# Design review: a minibinder for a Paenibacillus S-layer homology protein

The target was the S-layer homology domain-containing protein from Paenibacillus.

Target sequence: MKGTGDNTFSPNRDITRSEFSEIVVVGLGLMGLDIPENNFSDVPASAWYENSVAIASEFGIVRGYSNGLFNGNQEITREQGIVMIARAYNLINPQPALSEERIDSLLAGYGDAASVAGWARQDVARLIEADILQGQGQMQLNPKANITRAEVAALVARLLKTTDLIDK

Starting minibinder: MLSEEEKKELYEEYGALFLIDVGIEYRDKGLPLEEYYEKIRRLKLPESKEDFEKILEEFPDSPFIKEFKEFLEKIEKES

All structures and binding effects described here came from computational prediction, not measurement.

## Glycine 23 to tryptophan, tyrosine 37 to glutamine

In the starting design, the first template, binder Gly23 grazed target Val26 and Met31. Binder Tyr37 hydrogen-bonded to the target's Val26 backbone and lay against Val26, Gly29 and Met31. Predicted engagement of the target by this candidate waned. No reliable complex emerged, perhaps because glutamine could not replace the ring or tryptophan crowded the site, and the template stayed.

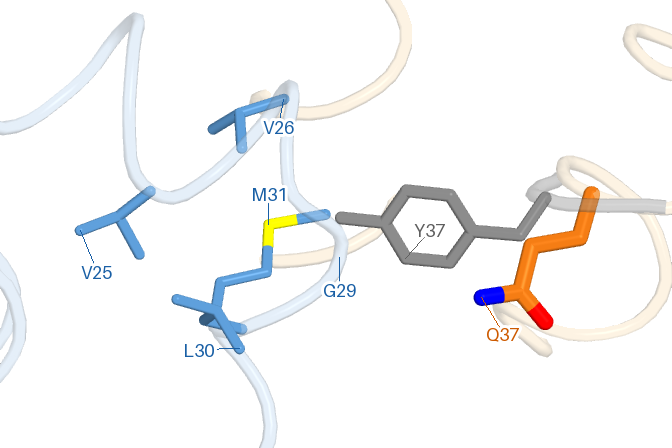
Tyrosine 37 (gray) to glutamine (orange), overlaid on the template's pose, with target Val26, Gly29 and Met31 in blue. The close-ups each come from a single predicted structure, whose polar contacts are dashed; some don't hold up in repeat predictions, and the text doesn't count them.

## Isoleucine 20 to alanine, isoleucine 40 to phenylalanine, leucine 45 to arginine

Binder Ile20 touched target Ile23 and Val26, Ile40 brushed target Ile166, and Leu45 rested on target Ala157 and Lys161. When it came to these replacements, modelled binding stayed about where it was. In a shifted pose, Ala20 kept only target Ile23, Phe40 met target Leu160 and Ile166, and Arg45 approached the target's similarly charged Arg158. Gains and losses may have cancelled, and none of the replacements was kept.

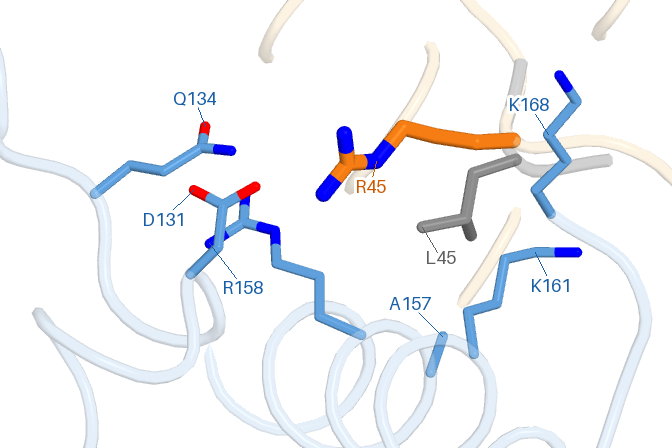
Leucine 45 to arginine, beside target Ala157, Arg158 and Lys161.

## Aspartate 21 to tyrosine, tyrosine 37 to valine

Binder Asp21 formed a salt bridge with target Arg149, while Tyr37 held the target's Val26 backbone. The takeaway was that predicted binding deteriorated. The candidate could not be placed with confidence and was dropped. Valine lacks tyrosine's reach and hydroxyl, though the new ring at position 21 could also have interfered.

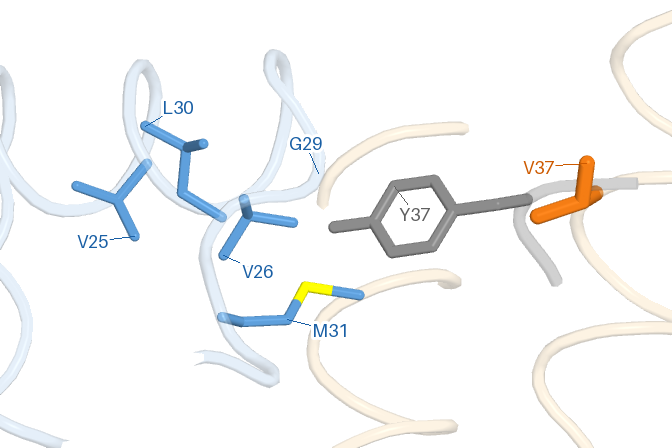
Tyrosine 37 to valine, with target Val26, Gly29 and Met31.

## Glutamate 13 to aspartate, aspartate 21 to phenylalanine, glycine 23 to phenylalanine

Binder Glu13 lay on target Ala150 and Ala154, near the likewise negative Glu151. The binder's Asp21 paired with target Arg149, and its Gly23 skimmed target Val26 and Met31. Computed engagement weakened, leaving the template in place. No dependable pose showed why, but the added rings may have been too bulky.

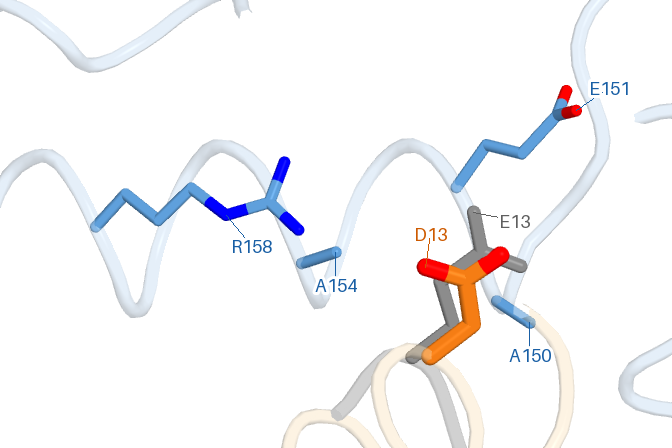
Glutamate 13 to aspartate, near target Ala150, Glu151 and Ala154.

## Glycine 23 to isoleucine, tyrosine 37 to asparagine

Both binder positions faced target Val26 and Met31, Gly23 loosely and Tyr37 closely. With this pair, predicted binding got worse, and the candidate, lacking a credible pose, was set aside. Every replacement of Tyr37 had accompanied a decline, suggesting that its ring and hydroxyl mattered, although it was never changed alone.

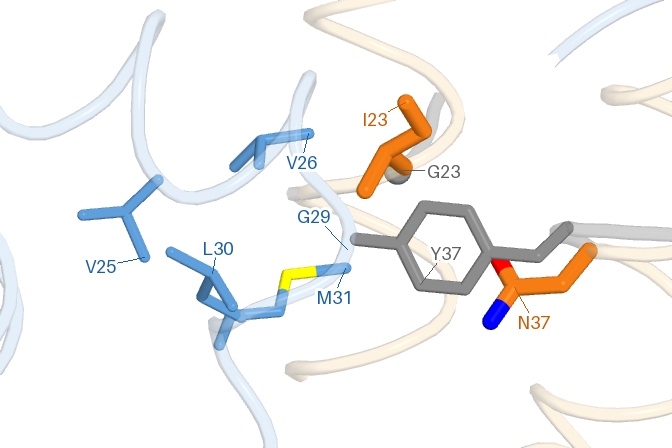
Tyrosine 37 to asparagine and glycine 23 to isoleucine, overlaid on the template's pose near target Val26 and Met31.

## Isoleucine 20 to asparagine, leucine 33 to threonine

Ile20, on the binder's first helix, contacted target Ile23 and Val26, while Leu33, on its second, contacted target Met31. The takeaway here was that modelled binding improved. Asn20 preserved the packing and added a hydrogen bond to the target's Ile23 backbone, and Thr33 still touched Met31. Binder Ile24 gained target Glu22, while binder Leu45 lost target Lys161. The new bond plausibly helped anchor the helix, though threonine may have contributed. This candidate became the template.

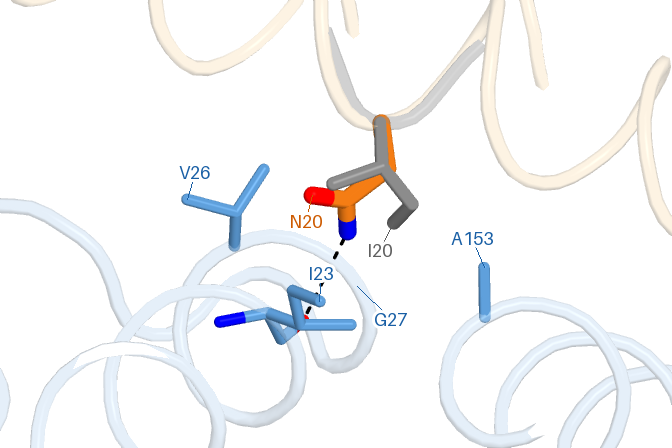
Isoleucine 20 to asparagine, beside target Ile23 and Val26.

## Leucine 17 to aspartate, arginine 27 to glutamine

Binder Leu17 nestled among target Pro11, Arg149, Ala150 and Ala153. Binder Arg27 formed a salt bridge with target Glu22 and leaned on Met31. Predicted engagement fell sharply, with no trustworthy pose, and the template stood. Burying a charge in a largely nonpolar pocket was probably costly, as losing the bridge may have been.

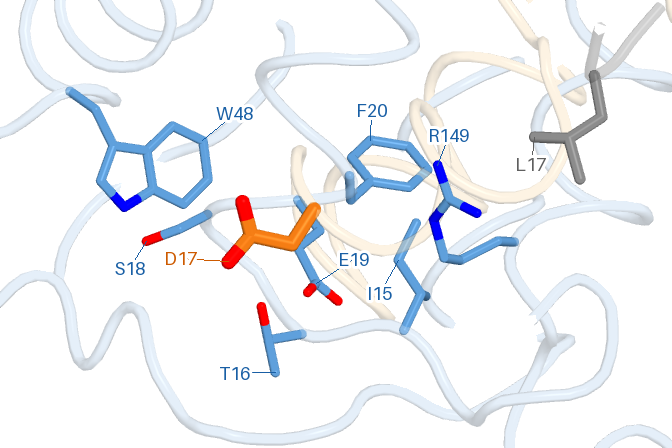
Leucine 17 to aspartate, overlaid on the template's pose, with target Thr16, Glu19 and Arg149.

## Leucine 17 to glutamate, arginine 41 to histidine

Binder Leu17 filled that pocket, and binder Arg41 shared a backbone-to-backbone hydrogen bond with target Asp167. When it came to this candidate, expected binding got far worse. It had no convincing pose and was discarded. Because histidine could in principle keep a backbone bond, the charge at position 17 was the likelier cause.

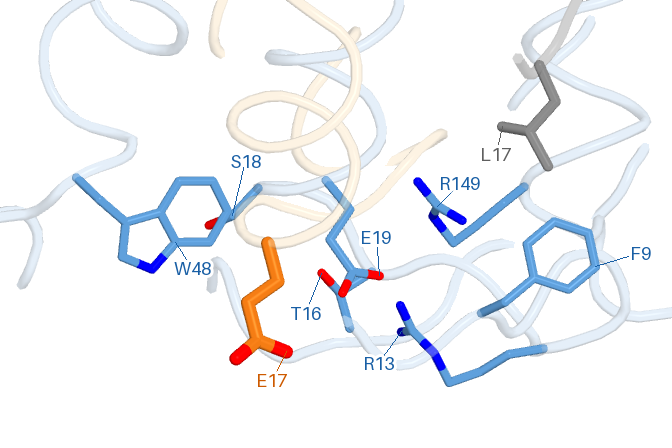
Leucine 17 to glutamate, overlaid on the template's pose, with target Phe9, Arg13 and Arg149.

## Arginine 27 to methionine, glutamate 67 to valine

Binder Arg27 engaged target Glu22 and Met31, while Glu67, on the binder's fourth helix, rested against target Phe9. The upshot was that computed binding deteriorated, so neither replacement was retained. The bound arrangement was uncertain, but methionine's inability to form a salt bridge offered one explanation.

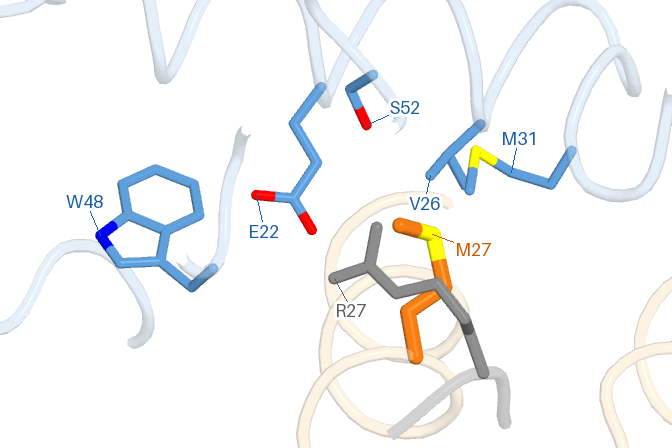
Arginine 27 to methionine, near target Glu22 and Met31.

## Aspartate 21 to isoleucine, arginine 27 to lysine

Binder Asp21 and Arg27 formed salt bridges with target Arg149 and Glu22, respectively. Predicted engagement persisted essentially unchanged, and so did the template. Lys27 kept the bridge and the target Met31 contact, whereas Ile21 only brushed target Asn7, Thr8 and Arg149. Elsewhere, binder Phe64 reached target Thr8, binder Asp28 neared the like-charged Glu22, and binder Tyr14 and Asn20 lost some packing. The Arg149 bridge appeared dispensable, and lysine seemed an adequate substitute for arginine.

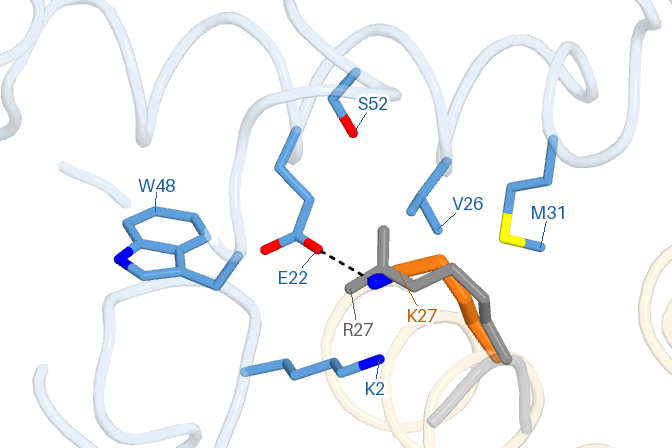
Arginine 27 to lysine, with target Glu22, Val26 and Met31.

## Aspartate 21 to tryptophan, glutamate 67 to tyrosine

Binder Asp21 paired with target Arg149, and binder Glu67 touched target Phe9. The takeaway for this pair was that modelled binding deteriorated severely. The candidate found no reliable placement and was dropped. As with the earlier aromatics at position 21, crowding was plausible, though Tyr67 could have shared the blame.

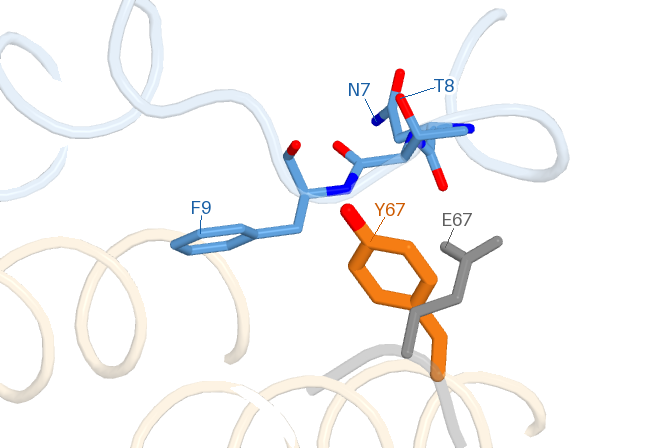
Glutamate 67 to tyrosine, beside target Asn7, Thr8 and Phe9.

## Glutamate 9 to glutamine, leucine 17 to phenylalanine, aspartate 21 to alanine

On the binder, Glu9 grazed target Gly135, Leu17 occupied the pocket by target Pro11, and Asp21 bridged to target Arg149. Predicted engagement intensified. Gln9 remained peripheral and Ala21 made no lasting contact, but Phe17 kept leucine's partners and added target Phe9 and Ser10. Binder Phe64 and Phe71 also reached that target loop, while binder Tyr14 lost target Ala150. The ring probably filled the pocket better, perhaps with room freed by alanine. All three replacements entered the template.

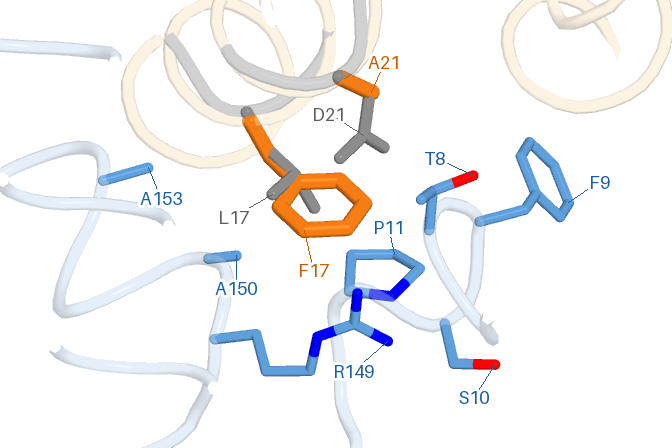
Leucine 17 to phenylalanine and aspartate 21 to alanine, with target Phe9, Pro11 and Arg149.

## Lysine 66 to glutamate, phenylalanine 68 to tyrosine

On the binder's fourth helix, Lys66 had no consistent target partner, and Phe68 touched target Phe9. With these replacements, computed binding got better, and both were carried forward. Glu66 stayed out of contact and Tyr68 kept Phe9. Binder Phe64 gained target Asn7 and Thr8, but binder Phe17 and Phe71 lost target Phe9, and Phe71 also lost target Pro11. These mixed changes did not clearly explain the gain.

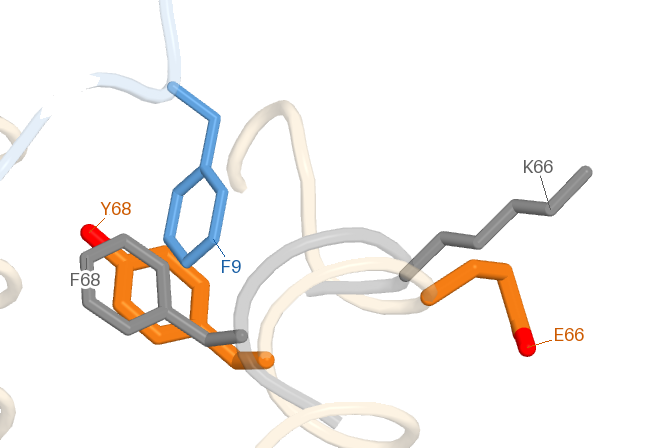
Phenylalanine 68 to tyrosine and lysine 66 to glutamate, with target Phe9.

## Phenylalanine 17 to lysine, arginine 27 to asparagine

Binder Phe17 sat against target Pro11, Arg149 and Ala150, and binder Arg27 against target Glu22 and Met31. The upshot was that predicted binding deteriorated steeply, so the template was kept. No pose was dependable, but lysine presumably brought an unwelcome positive charge beside Arg149, and asparagine could not sustain the salt bridge.

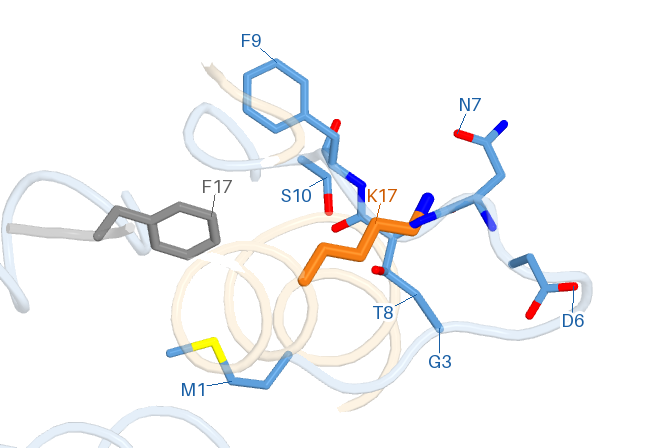
Phenylalanine 17 to lysine, overlaid on the template's pose, with target Thr8, Phe9 and Ser10.

## Phenylalanine 17 to leucine, threonine 33 to leucine

This candidate restored two starting residues, replacing binder Phe17 in the pocket and Thr33 against target Met31. Modelled engagement waned greatly, and the template remained. Yet Leu17 held the same pocket partners plus target Ala153, and Leu33 still met Met31. Binder Phe71 regained target Pro11, and binder Ala16 lost target Ala154. The contacts hardly explained so large a drop. Leucine may have filled the pocket less fully, but neither replacement was isolated.

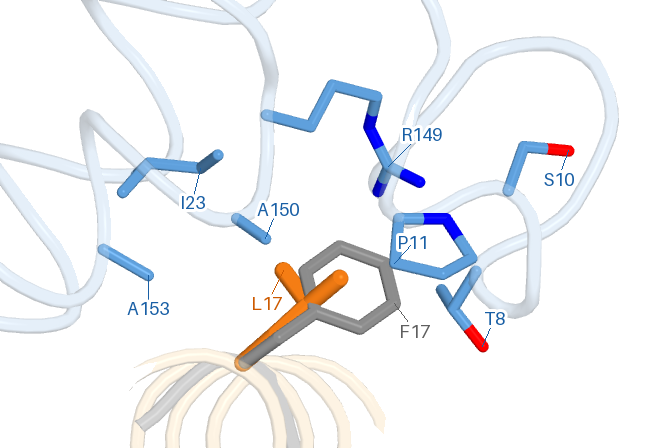
Phenylalanine 17 to leucine, among target Pro11, Arg149, Ala150 and Ala153.

## The best design and what the predictions favored

The best design came from the candidate pairing lysine 66 to glutamate with phenylalanine 68 to tyrosine. It also carried Gln9, Phe17, Asn20, Ala21 and Thr33, had a confidently modelled interface, and was predicted to bind far better than the start.

Final sequence: MLSEEEKKQLYEEYGAFFLNAVGIEYRDKGLPTEEYYEKIRRLKLPESKEDFEKILEEFPDSPFIEEYKEFLEKIEKES

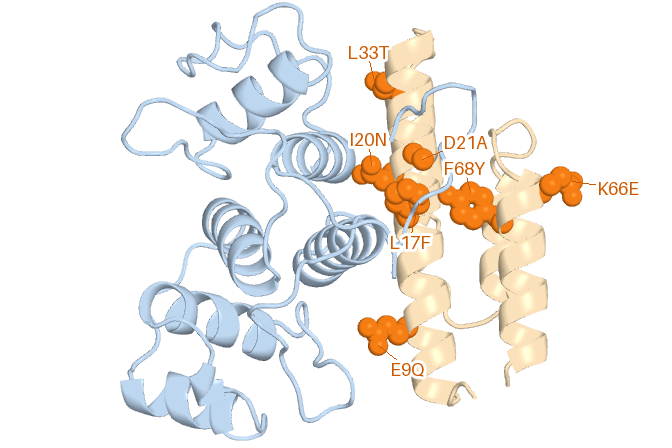
The final complex, with the target pale blue, the binder pale orange and side chains differing from the start as orange spheres.

Because replacements always came in groups, preferences at single positions remained inferences. On the binder's first helix, the predictions favored phenylalanine at 17 against target Pro11, Arg149 and Ala150, asparagine at 20 for the target's Ile23 backbone, a small residue at 21, and arginine or lysine at 27 for target Glu22. Binder Glu12 kept its salt bridge to target Arg158, untested.

On the second helix, they favored Tyr37 for the target's Val26 backbone, with Thr33 beside target Met31. Binder Phe64, Glu67 and Tyr68 completed the interface around target Phe9.

Predicted binding fell in candidates with a charge at binder position 17, an aromatic at 21, bulk at 23, a neutral residue at 27, or the loss of Tyr37 or Glu67, making these the changes to avoid.